# Design review of a nanobody against a Clostridium DUF6033 protein

The starting design was a 125-residue nanobody modelled against a DUF6033 family protein from an unclassified Clostridium, possibly one domain of it.

Target: MTLEINNNLDSTNEYFKSLCEKFPNIKFNMTTDKVGSGTQLTVNLSPKLVEKMSKNPKLAEDIEKALSTEPATFEWLKNMCKTNGQELSTRYVVYDENGESVSSSELRTISNDNFSKIHKYDENRNKNIKK

Starting design: DVQLVESGGGSVQAGGSLRLSCAASGKTLSDSNVGWFRQAPGKEREGVAAGLPRKGLYYYADSVKGRFTVSLDNAENTVYLQMNSLKPEDTALYYCAAADINSRYGPGEGDFEYWGQGTQVTVSS

This is the structural model for those sequences.
Amino acid sequence: MTLEINNNLDSTNEYFKSLCEKFPNIKFNMTTDKVGSGTQLTVNLSPKLVEKMSKNPKLAEDIEKALSTEPATFEWLKNMCKTNGQELSTRYVVYDENGESVSSSELRTISNDNFSKIHKYDENRNKNIKK
Amino acid sequence: DVQLVESGGGSVQAGGSLRLSCAASGKTLSDSNVGWFRQAPGKEREGVAAGLPRKGLYYYADSVKGRFTVSLDNAENTVYLQMNSLKPEDTALYYCAAADINSRYGPGEGDFEYWGQGTQVTVSS
């Protein structure tokens, strides 16, 4: 006899796992913390948003479409830095529970004189998340 | 079949402004890596600006920062280069460029697949 136990946490985690498999080049976290790295593309998703996506295929489709552009954006940023004698020191994208996002990129200029300068770009794109 | 057609070039006195247009067919610029390049006589072509319009991310060469602005009209599938405070050293043939962001990842000349024919900008003292 096999007993199967399902709850909202289990289906939310199943969806989150499927999301990570769909986008293997994105490091996903279930958090709204504004934390990332310059070497690994980081996308932070509100746990409430992930729960909503697990239950709403249209919402999931909209967010996943936005996510599909993040790997190319990350590579573009790294190549822009390389062209300018800079390095990407941090980048994050954070989605809140309403599916609205903010992102930030922090660049460091590499200098011959062993000085580094930090440049920060904020890309507020919440218009793409509708509603 | 992708085509890029630049327009809006011309002659202007130093300190003046011009707005270049790049209308595209066969490719949606809002989903593209886009760029503006220029080539002065006897010089190599250099990047002026590049960007990802859907992300609102734009890079500008140091020589034009604060004077030039890239924008997109999605309805017209047209990217613009607004050039203010023009200097004689801005005199060049200006090219629009585009690439599929999923196959090209950067602001460099080698990151662009499609090029326009160029439009001349002449800035007199």
């Amino acid at each position: 006899m096999t007993l199967e136990i399902n709850n909202n946490l289990d289906s939310t985690n199943e969806y989150f796992k499927s999301l990570c498999e769909k986008f293997p080049n994105i490091k996903f976290n279930m958090t709204t913390d504004k934390v990332g790295s310059g070497t690994q593309l980081t996308v932070n998703l509100s746990p409430k948003l992930v729960e909503k996506m697990s239950k709403n295929p249209k919402l999931a489709e909209d967010i996943e479409k936005a996510l599909s552009t993040e790997p190319a954006t990350f590579e573009w940023l790294k190549n822009m830095c390389k062209t300018n004698g800079q390095e990407l020191s941090t980048r994050y994208v954070v989605y809140d529970e309403n599916g609205e996002s903010v992102s930030s990129s922090e660049l460091r200029t590499i200098s011959n004189d062993n000085f580094s300068k930090i440049h920060k770009y904020d890309e507020n794109r919440n218009k793409n998340i509708k509603k | 079949d992708v085509q890029l057609v630049e327009s809006g070039g011309g002659s202007v006195q130093a300190g003046g402004s011009l707005r270049l247009s790049c209308a595209a067919s066969g490719k949606t610029l809002s989903d593209s890596n886009v760029g503006w390049f220029r080539q002065a006589p006897g010089k190599e072509r250099e990047g002026v600006a590049a960007g990802l319009p859907r992300k609102g991310l734009y890079y500008y060469a140091d020589s034009v920062k604060g004077r030039f602005t890239v924008s997109l009209d999605n309805a017209e599938n047209t990217v613009y280069l607004q050039m203010n405070s023009l200097k004689p050293e801005d005199t060049a043939l200006y090219y629009c460029a585009a690439a599929d962001i999923n196959s090209r990842y950067g602001p460099g000349e080698g990151d662009f697949e499609y090029w326009g024919q160029g439009t001349q900008v002449t800035v007199s003292s």

The binder sat mainly on the helical surface from target Thr69 to Asn84. CDR1 hydrogen-bonded to target Trp76, CDR2 ran along that surface and also reached Glu123, and CDR3 lay against Ala72, Glu75, Asn79 and Met80. Numbering is sequential along each chain, not by an antibody scheme.

All structures and binding outcomes were predicted, and none was measured. Each step made substitutions in the incumbent, the best binder up to that point, and was compared with it.

Step 1. K55Y+P107G replaced CDR2 Lys55, which salt-bridged to target Glu70, hydrogen-bonded to Thr69 and rested on Thr73, and CDR3 Pro107, which lay against target Met80. The complex was predicted to form much less readily. No reliable pose emerged. Losing the charge pair or the proline's nonpolar contact could each have been responsible.

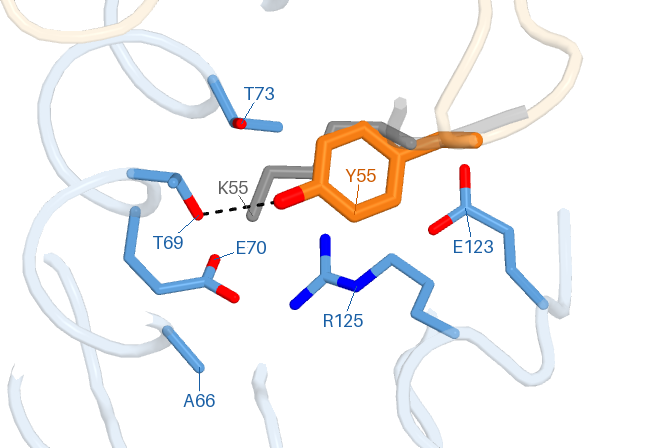
K55Y near target Thr69, Glu70 and Thr73, with the old side chain gray, the new one orange and target residues blue. The close-ups each come from a single predicted structure, whose polar contacts are dashed; some don't hold up in repeat predictions, and the text doesn't count them.

Step 2. N33Y+R54G changed CDR1 Asn33, hydrogen-bonded to target Trp76, and CDR2 Arg54, which had no consistent partner. The predicted verdict was an impaired binder. Its placement was uncertain. Tyrosine may have been too bulky to keep the hydrogen bond, though the glycine could also have loosened CDR2.

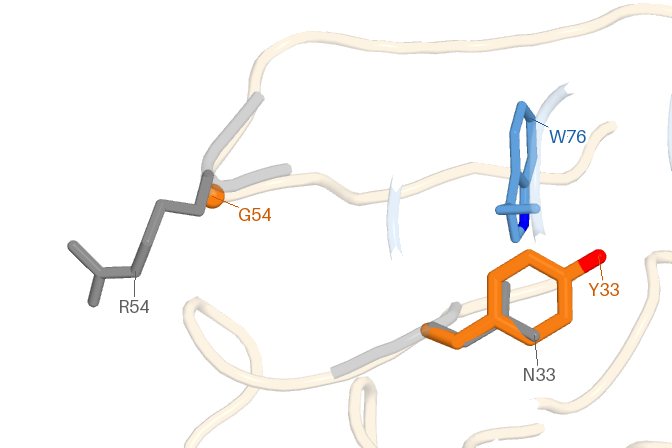
N33Y+R54G with target Trp76, the variant superposed on the incumbent's pose.

Step 3. K55H+L57K altered the binder's salt-bridging Lys55 and CDR2 Leu57, which touched target Leu77 and Glu123. The predicted outcome for engagement was a large loss. The model found no dependable arrangement. Histidine, shorter and mostly neutral, was probably a poor partner for target Glu70, while Lys57 may have brought charge to a partly nonpolar site.

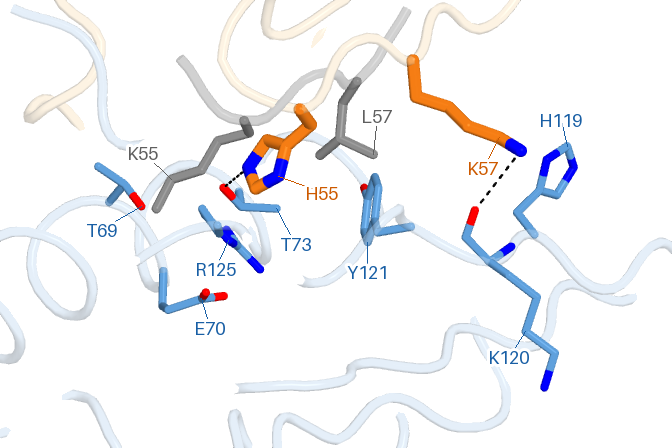
K55H+L57K with target Thr69, Glu70, Thr73 and Tyr121.

Step 4. G106L added a side chain at CDR3 Gly106, which only grazed target Trp76 and Asn79. The model said this greatly weakened the interface. With no trustworthy pose, the cause could only be inferred: leucine may have crowded the helix, or the loop needed a backbone shape that favors glycine.

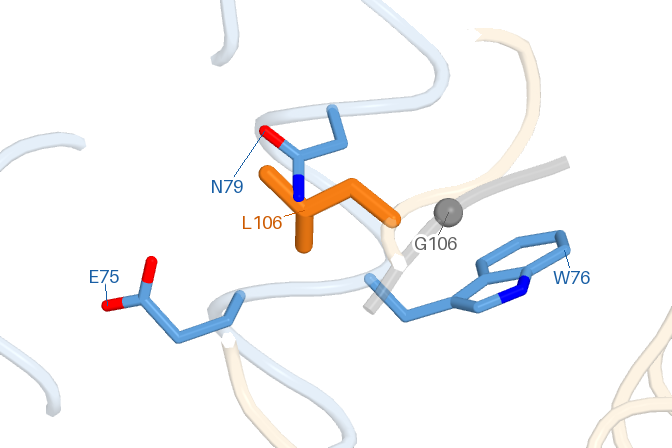
G106L with target Glu75, Trp76 and Asn79, the variant superposed on the incumbent's pose.

Step 5. N33D+Y59F changed the binder's Asn33, the partner of target Trp76, and CDR2 Tyr59, which lay against target Met80 and Asn84 and hydrogen-bonded to the latter. In this model, the pair left the nanobody much worse at binding. It could not be placed with confidence. Both substitutions preserved shape but removed a hydrogen-bond donor, and aspartate added charge, so polar chemistry was the likely issue.

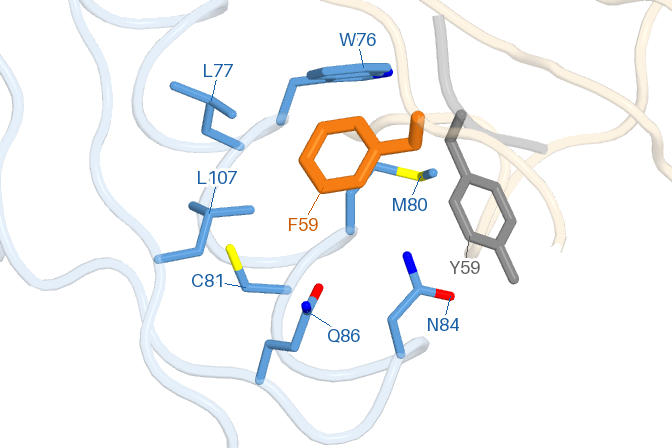
Y59F with target Trp76, Met80 and Asn84.

Step 6. Y59I+Y105W replaced the binder's Tyr59, beside target Met80 and Asn84, and CDR3 Tyr105, which touched target Ala72 and Glu75 and made a backbone hydrogen bond with Asn79. With both present, predicted binding appeared diminished. The pose was unresolved. Isoleucine offered no side-chain hydrogen bond to Asn84, and tryptophan may have been too large for position 105.

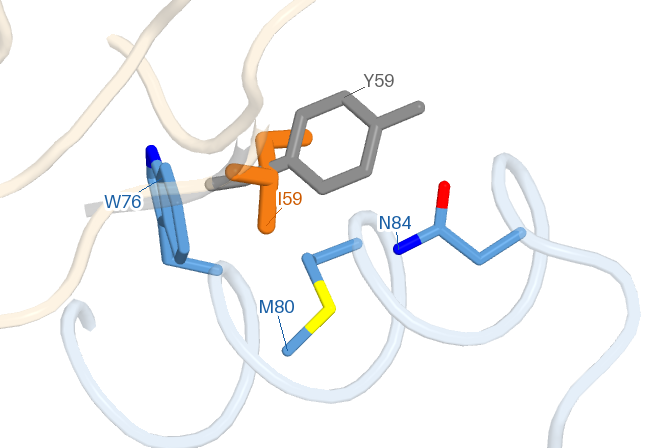
Y59I with target Trp76, Met80 and Asn84.

Step 7. P107V exchanged the CDR3 proline that rested on target Met80. The complex was predicted to form more readily, and the variant became the incumbent. Val107 reached target Trp76 and Thr83 as well as Met80. Binder Gly106 gained a backbone hydrogen bond with Trp76, while binder Ile101 left Ala72. The branched side chain probably covered this largely nonpolar patch better, and removing the proline ring may have let the loop settle.

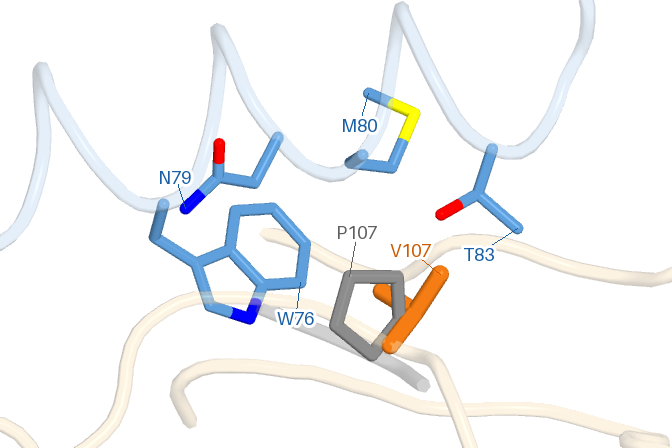
P107V with target Trp76, Asn79, Met80 and Thr83.

Step 8. N102F+Y105H changed CDR3 Asn102, which only brushed target Ala72, and Tyr105, which contacted target Ala72, Glu75 and Asn79. The predicted verdict was a greatly improved binder, and both substitutions were carried forward. Phe102 settled against target Thr69. His105 kept the tyrosine's contacts and added Trp76, although binder Tyr59 lost its hydrogen bond to Asn84. New nonpolar contact at 102 and a closer fit for the smaller ring at 105 were both plausible causes, but neither was isolated.

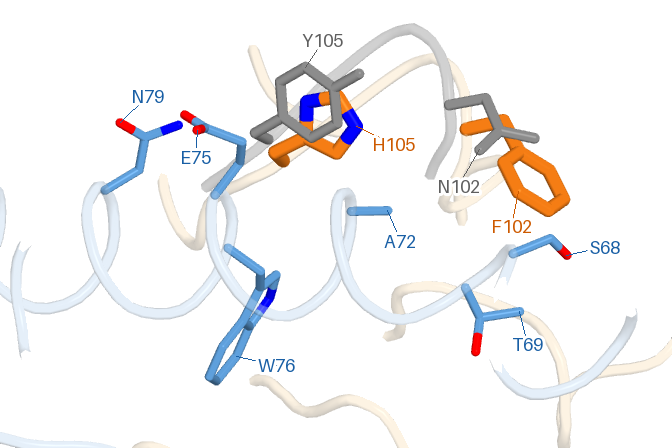
N102F+Y105H with target Thr69, Ala72, Glu75, Trp76 and Asn79.

Step 9. G51T+Y59W replaced CDR2 Gly51, at the fringe of target Trp76, and Tyr59, still against target Met80 and Asn84. The predicted outcome for engagement was an improvement, and this variant became the incumbent. Trp59 lay on Met80 and restored a hydrogen bond to Asn84, probably through its indole NH. Thr51 hardly touched Trp76, but may have helped by steadying the loop, so the gain belonged to the pair.

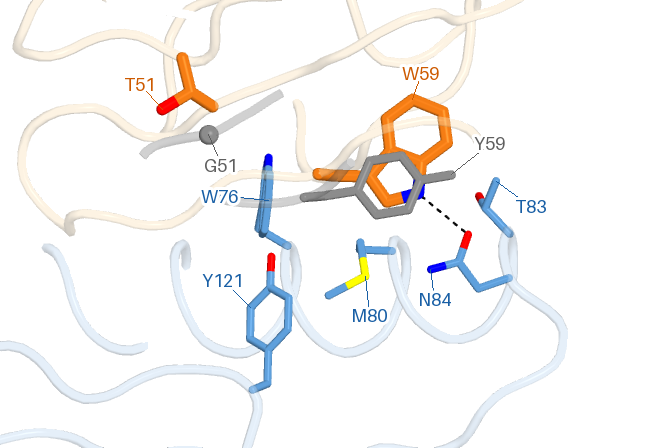
G51T+Y59W with target Trp76, Met80 and Asn84.

Step 10. W59Y+G108F changed the binder's Trp59, which contacted target Met80 and Asn84, and CDR3 Gly108, which had no regular target contact. The model said the pair severely weakened the interface. No convincing pose remained. Because tyrosine had served at 59 earlier, distortion of CDR3 by Phe108 was a reasonable suspect, alongside loss of the indole.

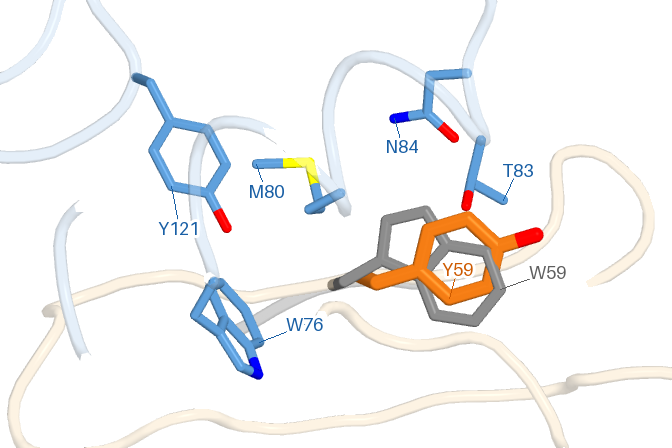
W59Y with target Met80, Thr83 and Asn84, the variant superposed on the incumbent's pose.

Step 11. G56Y+F102Y altered CDR2 Gly56, which made a backbone hydrogen bond with target Asn124, and CDR3 Phe102, which rested on target Thr69. In this model, the nanobody appeared worse at binding. Tyr102 still lay on Thr69, but Tyr56 leaned on Asn124 without the hydrogen bond, and binder Leu57 lost contact with target Asp122. This suggested a disturbed fit between CDR2 and the target's strand residues, though the new hydroxyl at 102 could have contributed.

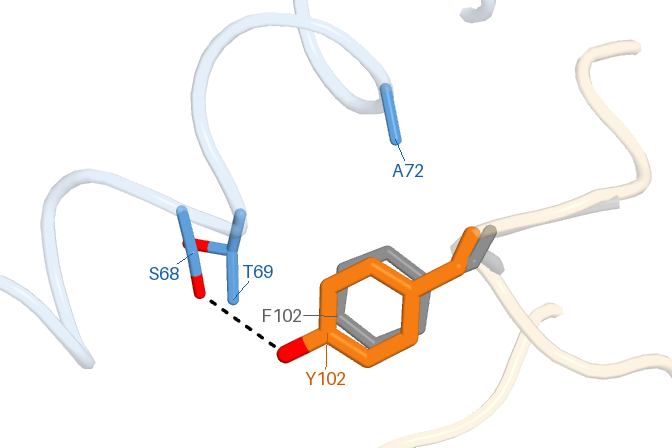
F102Y with target Ser68, Thr69 and Ala72.

Step 12. W59Y+H105Y restored the starting tyrosines in place of binder Trp59, on target Met80 and Asn84, and His105, on target Ala72, Glu75, Trp76 and Asn79. With both present, predicted binding appeared sharply diminished. There was no reliable pose to explain why. Both tyrosines had been accommodated originally, so their fit may have depended on the surrounding residues.

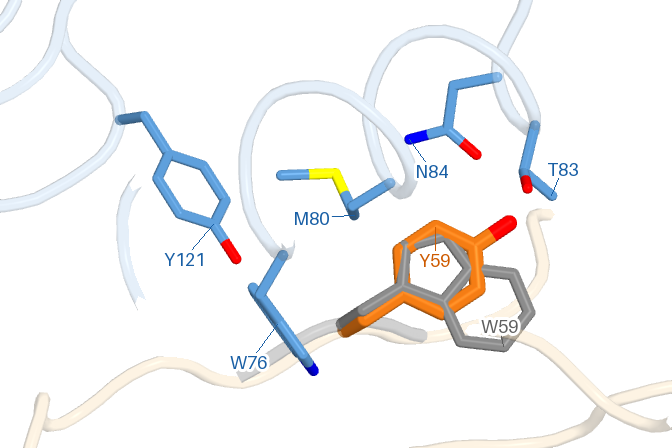
W59Y with target Trp76, Met80 and Asn84, the variant superposed on the incumbent's pose.

Step 13. L52S+W59Y replaced CDR2 Leu52, which sat against target Thr73 and Trp76, and Trp59, the partner of target Met80 and Asn84. The complex was predicted to form far less readily. Its geometry was uncertain. Small, polar serine probably left Trp76 poorly covered. Every return to Tyr59 had lost, but always alongside another substitution, so its own cost was unknown.

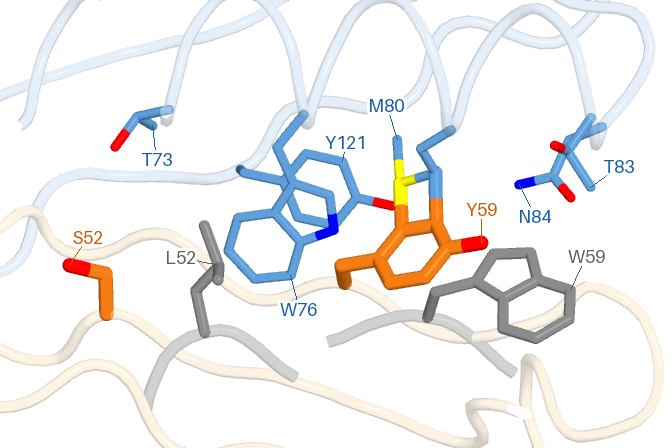
L52S+W59Y with target Thr73, Trp76, Met80 and Asn84.

Step 14. L52I+V107G changed the binder's Leu52, on target Thr73 and Trp76, and Val107, on target Trp76, Met80 and Thr83. The predicted verdict was a severely impaired binder. Ile52 kept both contacts, whereas Gly107 only skimmed Trp76, Asn79 and Met80. Binder Trp59 picked up Trp76 and Thr83 and traded its Asn84 hydrogen bond for one to the Met80 backbone, while binder His105 left Ala72. The missing valine side chain was the likelier cause, consistent with steps 1 and 7, though isoleucine was not tested alone.

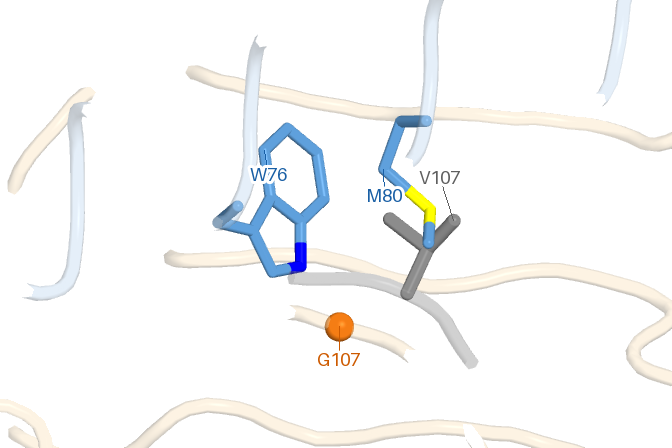
V107G with target Trp76 and Met80, the incumbent superposed on the new pose.

Step 15. N33K replaced the CDR1 asparagine hydrogen-bonded to target Trp76. The predicted outcome for engagement was a large loss. Lys33 made only glancing contact with Trp76. Binder Trp59 gained contacts with Trp76 and Thr83, but Val107 lost target Met80 and Leu57 lost target Asp122. Together with the tyrosine and aspartate variants, this suggested that position 33 needed a short, neutral hydrogen-bonding group.

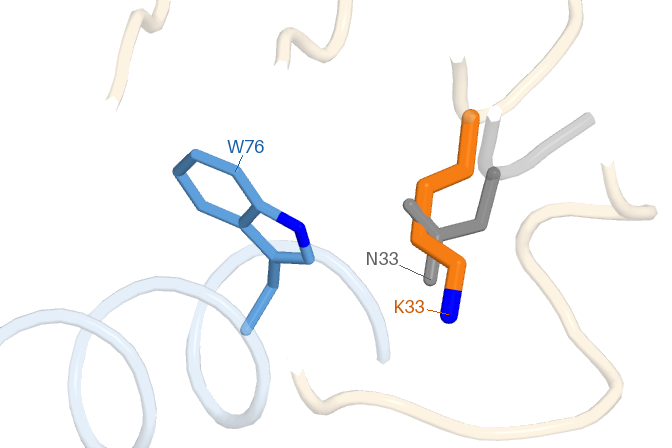
N33K with target Trp76.

The best design was the one from step 9, carrying G51T+Y59W+N102F+Y105H+P107V. It was predicted to bind far better than the start, with a confidently modelled interface.

Final design: DVQLVESGGGSVQAGGSLRLSCAASGKTLSDSNVGWFRQAPGKEREGVAATLPRKGLYWYADSVKGRFTVSLDNAENTVYLQMNSLKPEDTALYYCAAADIFSRHGVGEGDFEYWGQGTQVTVSS

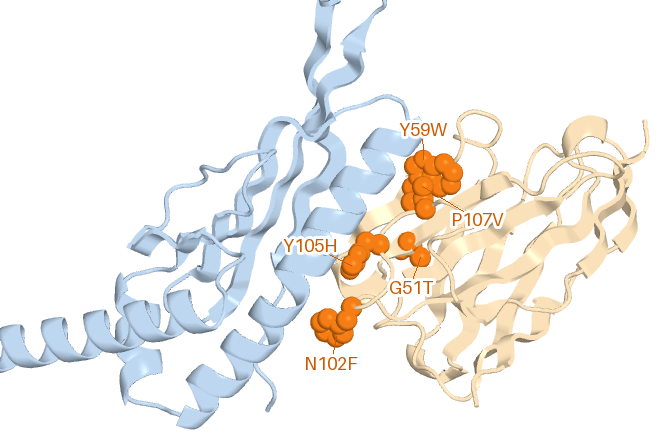
The final complex, with the target pale blue, the binder pale orange and side chains that differ from the start as orange spheres.

The predictions favored a binder that surrounded target Trp76, with a neutral amide at 33, aliphatic side chains at 52, 57 and 107, and a compact ring, histidine, at 105. Valine at 107, which also covered target Met80 and Thr83, was the only gain shown by a single substitution. Toward one end of the helix, the model favored an aromatic hydrogen-bond donor, Trp59, against target Met80 and Asn84. Toward the other, it favored nonpolar Ile101 and Phe102 on target Thr69, and positive Lys55 opposite target Glu70. Binder Lys55, Gly56 and Tyr58 added backbone hydrogen bonds with target Asn124 and Tyr121.

The clearest things to avoid in these predictions were lysine at binder position 33 and leucine at 106. Paired substitutions also argued, less directly, against bulk at glycines 56 and 108, small residues at 52 and 107, charge at 57, removing Lys55, and side chains at 59 that cannot hydrogen-bond.